# Designing a minibinder against dihydroneopterin aldolase

How does a small protein grip a surface that mixes an exposed strand edge, greasy patches and charged side chains? It has to pair backbone polar groups and cover hydrophobic ones without cutting charges off from water. That is the problem posed by 7,8-dihydroneopterin aldolase from Bacillota, an enzyme of folate synthesis.

Target sequence: MAKIMLNDMEFITKHGACPHEYEFDQKFKVDVFMYTDCVLEAGATDDLSLTINYADAYDVVADIMYGDHVDLLETLAFRIGTDLLNTYAVIDKVKVEVRKMQPPITGFNGTAAVEVTIKR

Starting binder sequence: GYEIEITRRGFAINDESSLRYRIEEYAEDIEFFEEKLEEAREEGDEERAELAEEMIELFEELREELEEKLAEVEAAQ

The predicted pose of the binder on its target:
């Protein structure tokens, strides 16, 4: 099964449950993998109408990320995934990873992420 | 209906190039919060200033931890 990928999308915005996460922007990164067989037909025929427009898909992601504040990374990933599925009937499965790049956790200097896979 | 799978994961950083990159990111964050602290003080927003100070202190501590780790990695080479 073929996939369309939007990798390493960066958003500087407010999400999270902590008081400082309500007050200040922080950096999030998002990866999206859209699994669809339409890629094969579009590629074989060079037909733009048979595939997903990358810029439009980015706008779906950006609308969620820059939208209303949410407390959970799970909520961001779930909404992005479901909105992509509702926007593009041709998607069979979507995988969304949302990363909080500098989680404000004492003693933890890594990143925190949630990955959601949604099948039609 | 949909079938949904959720996987949670986190990452830790241990290689030299990732440590250097992360240290620089903390330096940038500290500068960002120092600017926010100055803005909050100019506006008389004590609560916002306290939040900015807490973030500066946290990221300074995390940066120092990574700098120590980087020195250990460099010394082992």
């Amino acid at each position: 099964m073929a996939k369309i990928m939007l990798n390493d999308m960066e958003f500087i915005t407010k999400h999270g449950a902590c008081p400082h996460e309500y007050e200040f922007d922080q950096k999030f990164k998002v990866d999206v993998f859209m699994y669809t067989d339409c890629v094969l037909e579009a590629g074989a025929t060079d037909d733009l109408s048979l595939t997903i427009n990358y810029a439009d898909a980015y706008d779906v992601v950006a609308d969620i990320m820059y939208g209303d504040h949410v407390d959970l990374l799970e909520t961001l990933a779930f909404r992005i995934g479901t909105d992509l599925l509702n926007t593009y009937a041709v998607i069979d499965k979507v995988k969304v990873e949302v990363r909080k790049m500098q989680p404000p956790i004492t003693g933890f200097n890594g990143t925190a992420a949630v990955e959601v896979t949604i099948k039609r | 209906g949909y079938e949904i799978e959720i996987t949670r994961r986190g990452f830790a950083i241990n290689d030299e190039s990732s440590l250097r990159y992360r240290i620089e990111e903390y330096a940038e964050d500290i500068e960002f919060f120092e600017e926010k602290l100055e803005e909050a003080r100019e506006e008389g927003d004590e609560e916002r200033a306290e939040l900015a100070e807490e973030m500066i202190e946290l990221f300074e501590e995390l940066r120092e931890e990574l700098e120590e780790k980087l020195a250990e990695v460099e010394a082992a080479q």

The binder lays its first strand alongside the target's strand from Thr111 to Lys119, while two helices cover nearby loops. Every structure and binding effect here comes from computation, and none from experiment. Each variant is made from the running best and compared with it.

## 1. Phe33Asn

Phe33, in the binder's first helix, rests against the target's Phe24. Can a small amide take its place? Predicted binding is greatly reduced. The variant has no reliably modelled position on the target, so its contacts cannot be read. Losing an aromatic partner for Phe24 is a plausible cause, and Phe33 stays.

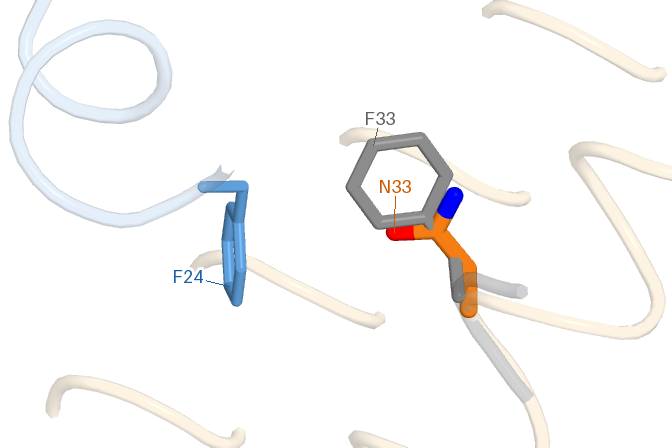
Phe33Asn beside the target's Phe24, with the variant laid onto the earlier design's pose, the old side chain gray, the new one orange and target residues blue. Only one of the repeated predictions is pictured each time, with dashes for its possible hydrogen bonds; the text counts only contacts that most of the models share.

## 2. Leu58Thr

In the second helix, Leu58 lies against the target's Pro104 and Thr106. What happens with the shorter threonine? The variant is predicted to bind more tightly and becomes the running best. Thr58 keeps only the proline contact, while the binder's Phe59 now also reaches that proline. A smaller side chain may let the helix settle differently against the loop.

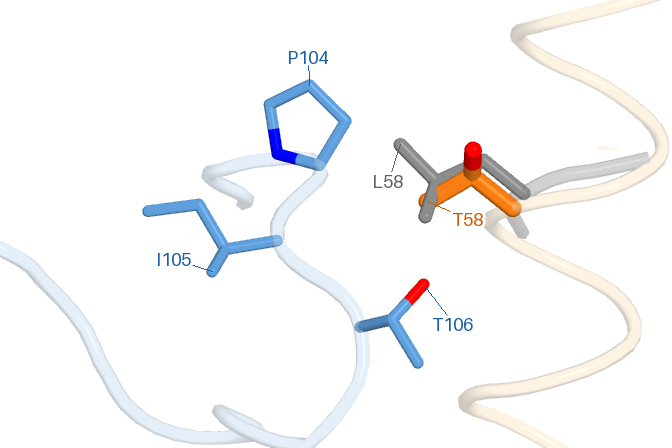
Leu58Thr with the target's Pro104, Ile105 and Thr106.

## 3. Phe11Asp, Arg22Met and Phe32Tyr

On the binder's strand, Phe11 pairs its backbone with the target's Gly110. In the first helix, Arg22 hydrogen-bonds to the target backbone at Met101, Asn109 and Gly110, and Phe32 grazes the target's Asp25. How does changing all three fare?

Predicted binding is improved, and all three are carried forward. Asp11 pairs with the target's Thr111, Met22 gives up the arginine's hydrogen bonds, and Tyr32 bonds to the backbone of Asp25, presumably through its new hydroxyl. The binder's Glu25 also gains a salt bridge to the target's Lys27. No single substitution can be credited.

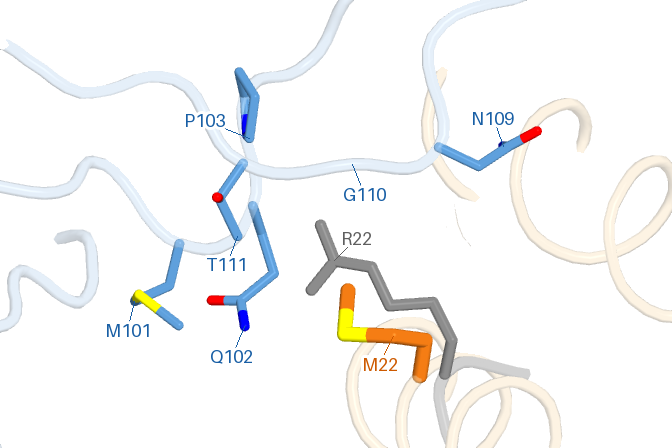
Arg22Met with the target's Met101, Gln102, Pro103, Asn109, Gly110 and Thr111.

## 4. Arg8Lys

Arg8, on the binder's strand, forms a salt bridge with the target's Glu74. Does it matter which cation sits here? Predicted binding is essentially unchanged. Lysine keeps the bridge and touches the target's Val114, suggesting that either positive side chain serves. Arg8 remains.

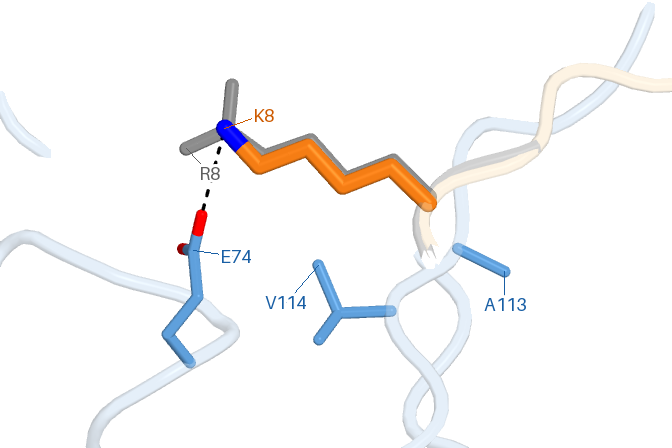
Arg8Lys with the target's Glu74, Ala113 and Val114.

## 5. Asp11Leu, Arg48His and Glu65Asn

Asp11 pairs with the target's Thr111. In the second helix, Arg48 forms a salt bridge with the target's Glu23 and leans on its Phe24, while Glu65 hydrogen-bonds to the target backbone at Gly107. What comes of removing these three charges?

The combination is predicted to weaken binding and is dropped. Leu11 loses the backbone pairing, His48 hydrogen-bonds to Glu23 without the salt bridge, and Asn65 only brushes the target's Asn109. Any of these losses could contribute.

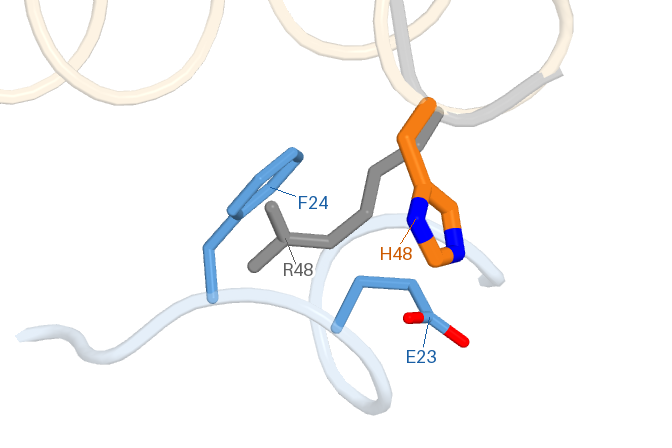
Arg48His with the target's Glu23 and Phe24.

## 6. Glu61Gln and Leu66Ala

Along the second helix, Glu61 hydrogen-bonds to the target's Thr106, and Leu66 presses against its Asn109. What follows from neutralizing one and shortening the other?

Predicted binding is improved, giving a new running best. Gln61 rests against Thr106, the backbone of Ala66 hydrogen-bonds to Asn109, and the binder's Ile13 gains backbone pairing with that same residue. Less bulk may allow a closer approach to the loop, though the two substitutions are not tested separately.

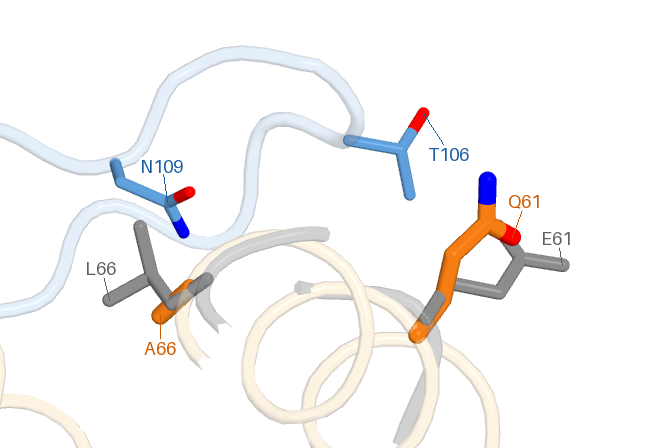
Leu66Ala and Glu61Gln with the target's Thr106 and Asn109.

## 7. Phe59Trp

Phe59, in the second helix, covers the target's Gln102 and Pro104. How does a larger ring fare? This variant is predicted to bind more weakly. Tryptophan touches both residues, but the binder's Met55 and Leu62 lose Pro104, and its Glu25 no longer lies against Gln102. The extra bulk probably displaces its neighbours, and Phe59 stays.

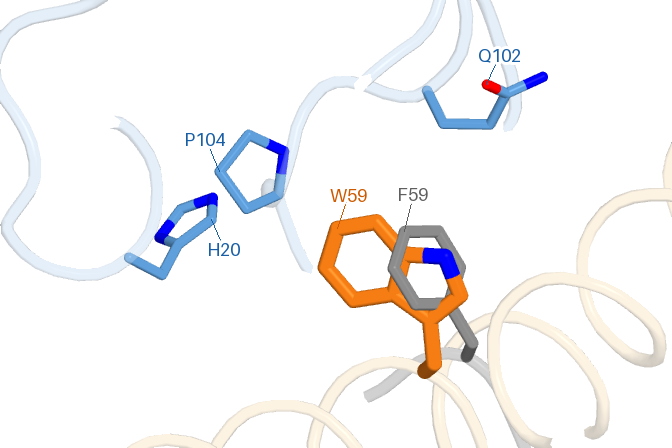
Phe59Trp with the target's His20, Gln102 and Pro104.

## 8. Ala12Pro

Ala12 ends the binder's strand, lightly touching the target's Phe108, Asn109 and Gly110. What does proline do here? Predicted binding stays about the same, so alanine is retained. Pro12 settles against Phe108. Proline often disrupts strands, but the end of this one apparently accommodates it.

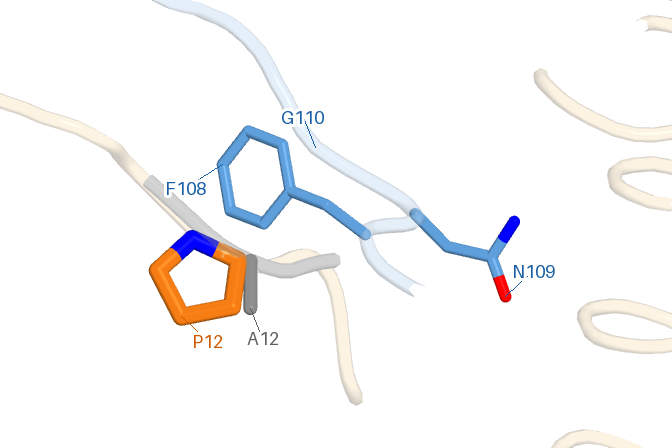
Ala12Pro with the target's Phe108, Asn109 and Gly110.

## 9. Thr7Glu

Thr7 pairs its backbone with the target's Glu115. What if the binder puts another glutamate there? Predicted binding hardly moves, and Thr7 stays. The pairing survives although the like charges lie close together, perhaps because water screens them.

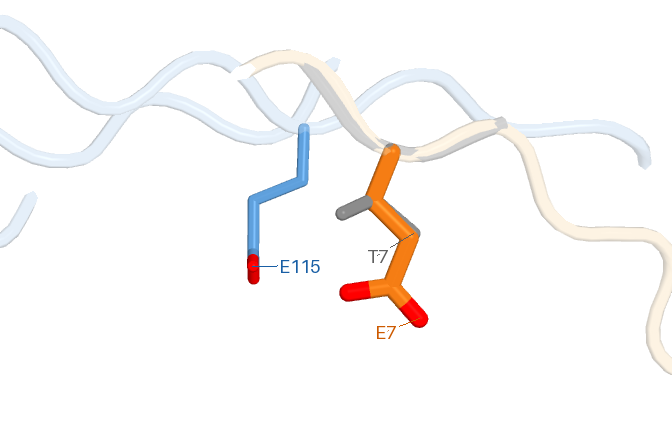
Thr7Glu with the target's Glu115.

## 10. Ile4Val

Ile4, on the binder's strand, nestles against the target's Phe78 and Ile118. Does one carbon matter? Predicted binding is effectively unchanged. Valine keeps Ile118 but loses Phe78, so the hydrophobic contact that remains seems sufficient. The running best keeps isoleucine.

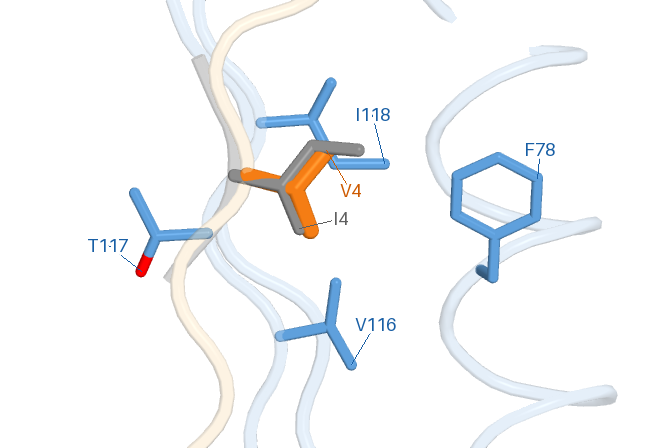
Ile4Val with the target's Phe78, Val116, Thr117 and Ile118.

## 11. Glu34Gln

Glu34, in the first helix, has no lasting contact with the target. Does its charge count from a distance? The substitution leaves predicted binding much as it was and is not adopted. Glutamine makes no steady contact either, as suits a position outside the interface.

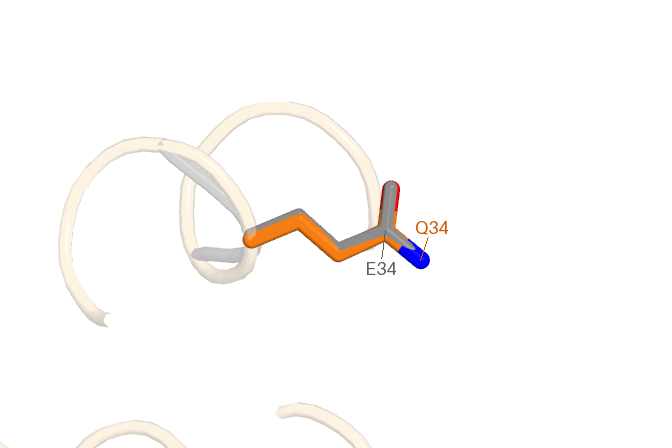
Glu34Gln, with no target residue close enough to be drawn.

## 12. Lys69His

Late in the second helix, Lys69 just reaches the target's Asn109. What does histidine change? There is no clear shift in predicted binding, and lysine remains. His69 has no steady hold on the target, suggesting that the original touch contributes little.

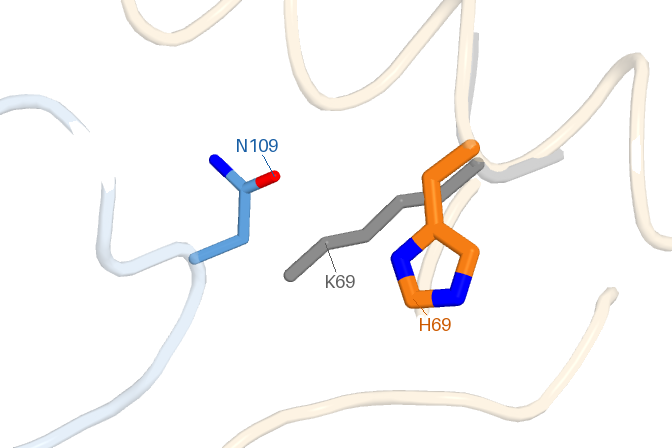
Lys69His with the target's Asn109.

## 13. Gly10Leu

Gly10, on the binder's strand, makes only glancing contact with the target's Phe108, Thr111 and Ala112. What happens when it acquires a side chain? Leucine is predicted to strengthen binding, and this variant becomes the running best. Leu10 fits against Phe108 and Ala112, and the binder's Glu25 gains a hydrogen bond to the target's Gln102. Leucine likely covers hydrophobic surface that glycine leaves bare, and may also steady the strand.

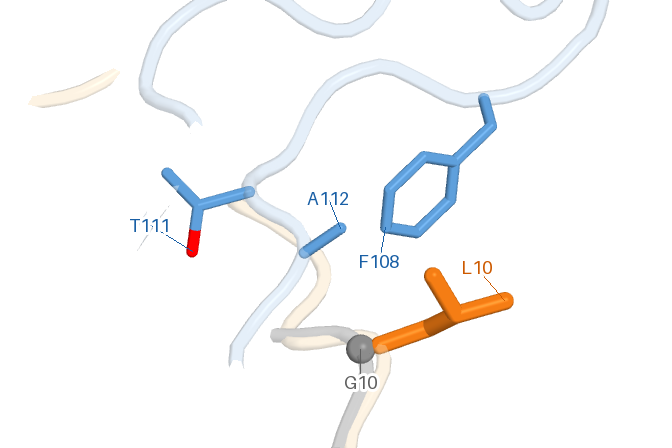
Gly10Leu with the target's Phe108, Thr111 and Ala112.

## 14. Met22Tyr

Met22, in the first helix, now lies against the target's Asn109 and Gly110. How does tyrosine compare? Predicted binding is about equal, so methionine stays. Tyr22 hydrogen-bonds to the target backbone at Met101 and touches Gln102. The binder's Asp29 gains a bond to Gln102 while its Glu25 and Tyr26 lose that partner, so gains and losses may cancel.

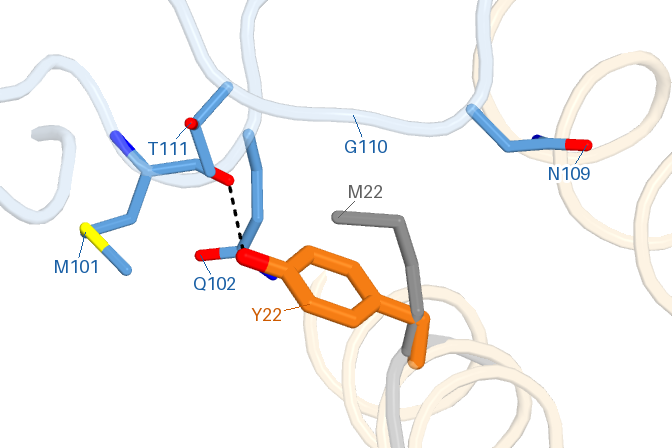
Met22Tyr with the target's Met101, Gln102, Asn109, Gly110 and Thr111.

## 15. Glu3Leu

Glu3, at the start of the binder's strand, pairs its backbone with the target's Lys119. What does a hydrophobic replacement do? Predicted binding is little altered, and Glu3 is kept. Leu3 loses the pairing and only skims the target's Thr117 and Ile118. This end of the strand seems to tolerate some loosening.

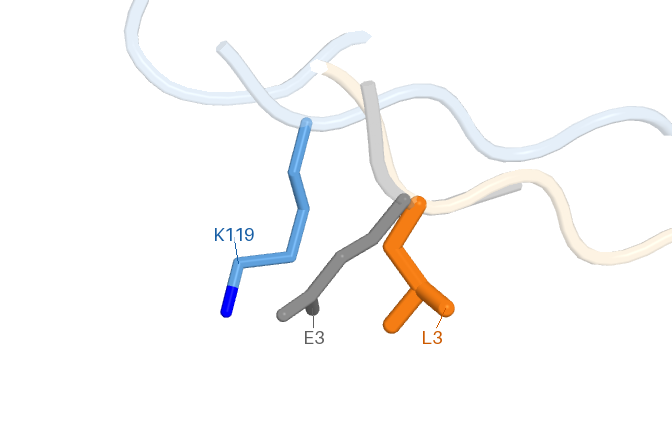
Glu3Leu with the target's Lys119.

## 16. Ile13Val

In the loop after the binder's strand, Ile13 meets the target's Asn109 through both packing and backbone pairing. Will valine behave differently? Predicted binding is again about unchanged, leaving isoleucine in place. Val13 keeps the pairing without the packing, so the latter appears dispensable.

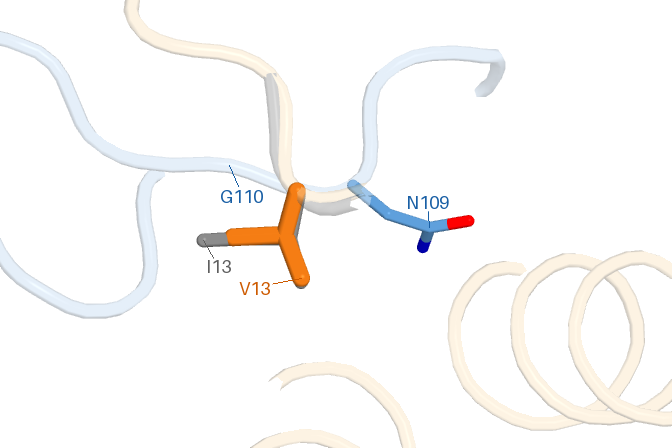
Ile13Val with the target's Asn109 and Gly110.

## 17. Glu5Val and Ile6Trp

Midway along the binder's strand, Glu5 pairs with the target's Thr117, and Ile6 sits against its Val116. What comes of valine and tryptophan together? Predicted binding is reduced, and neither is kept.

Val5 preserves the pairing, and Trp6 spreads across the target's Glu74, Phe78, Val114 and Val116, while the binder's Tyr2 loses the target's Arg120. The wider contact does not explain the decline. Crowding by tryptophan is possible, but so is a cost of removing the glutamate.

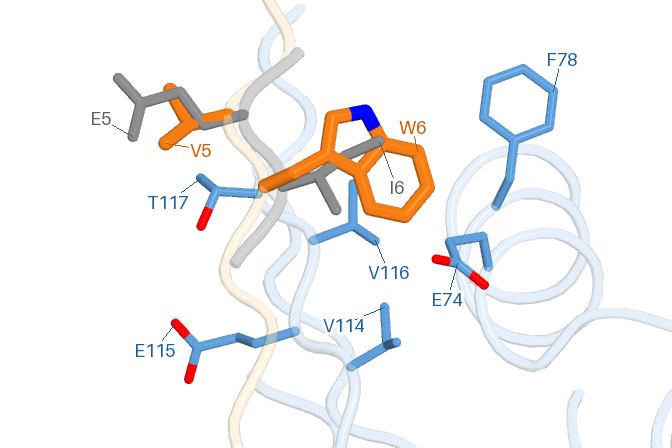
Ile6Trp and Glu5Val with the target's Glu74, Phe78, Val114, Glu115, Val116 and Thr117.

## 18. Thr7Val

Thr7 still pairs with the target's Glu115. Does its hydroxyl matter? Predicted binding holds roughly steady, and threonine stays. Valine preserves the backbone pairing, just as glutamate does, which suggests that this position works mainly through its main chain.

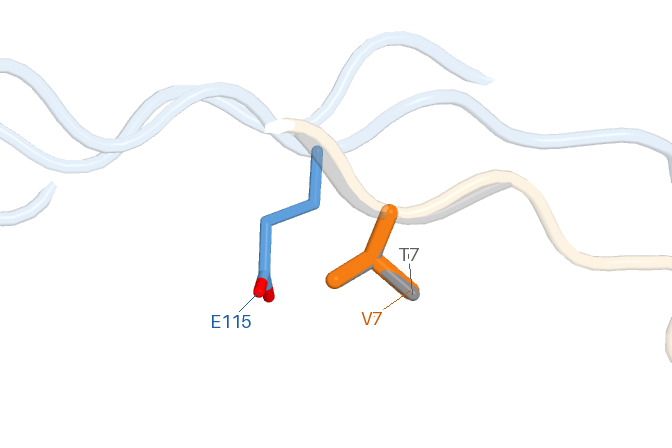
Thr7Val with the target's Glu115.

## 19. Thr7Glu, Glu43Ala and Phe59His

Thr7 pairs with the target's Glu115, Glu43 in the first helix has no steady target contact, and Phe59 covers the target's Gln102 and Pro104. How do the three substitutions fare together?

Predicted binding is largely unchanged, and none is adopted. Glu7 keeps the pairing and Ala43 stays clear of the target. His59 touches its partners only lightly, while the binder's Met55 regains Pro104. In this combination, a smaller ring at 59 seems easier to accommodate than tryptophan is alone.

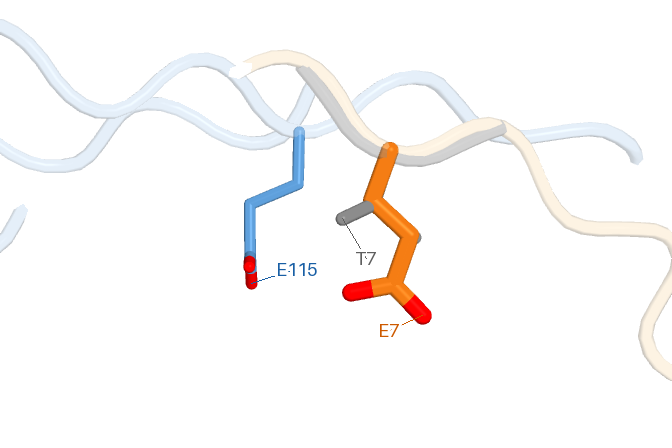
Thr7Glu with the target's Glu115.

## What this target wants from a binder

The best design overall is the variant from trial 13, carrying Gly10Leu, Phe11Asp, Arg22Met, Phe32Tyr, Leu58Thr, Glu61Gln and Leu66Ala. It is predicted to bind far more tightly than the starting design, with a confidently modelled interface.

Final binder sequence: GYEIEITRRLDAINDESSLRYMIEEYAEDIEYFEEKLEEAREEGDEERAELAEEMIETFEQLREEAEEKLAEVEAAQ

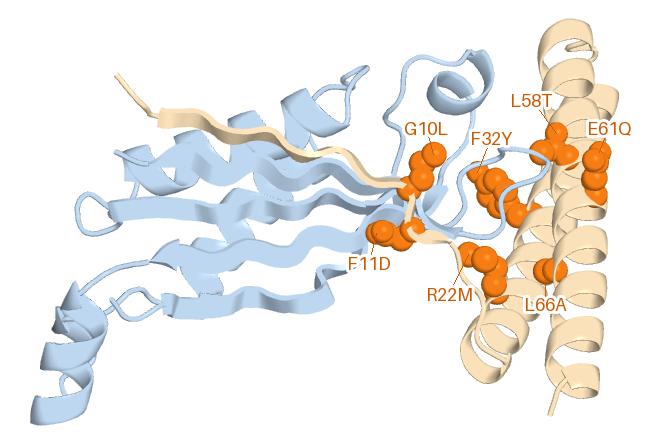
The final complex, with the target pale blue, the binder pale orange and the side chains that differ from the start as orange spheres.

The predictions favor a binder strand that pairs with the target's edge through positions 3, 5, 7, 9 and 11, extended by loop residue 13. Between these, hydrophobic side chains at 4, 6 and especially 10 meet the target's Ile118, Val116 and Phe108. Either arginine or lysine at 8 suits the target's Glu74, and position 7 accepts varied chemistry.

On the helices, the predictions favor an aromatic residue at 33 against the target's Phe24, with Arg48 nearby bridging to the target's Glu23. Along the target loop from Gln102 to Asn109, they favor modest bulk: threonine at 58, a ring no larger than phenylalanine at 59, and Gln61 together with Ala66. Asp11, Met22 and Tyr32 are supported as a group.

The changes to avoid, as modelled, are asparagine at 33, tryptophan at 59, Val5 with Trp6, and the combination of Leu11, His48 and Asn65.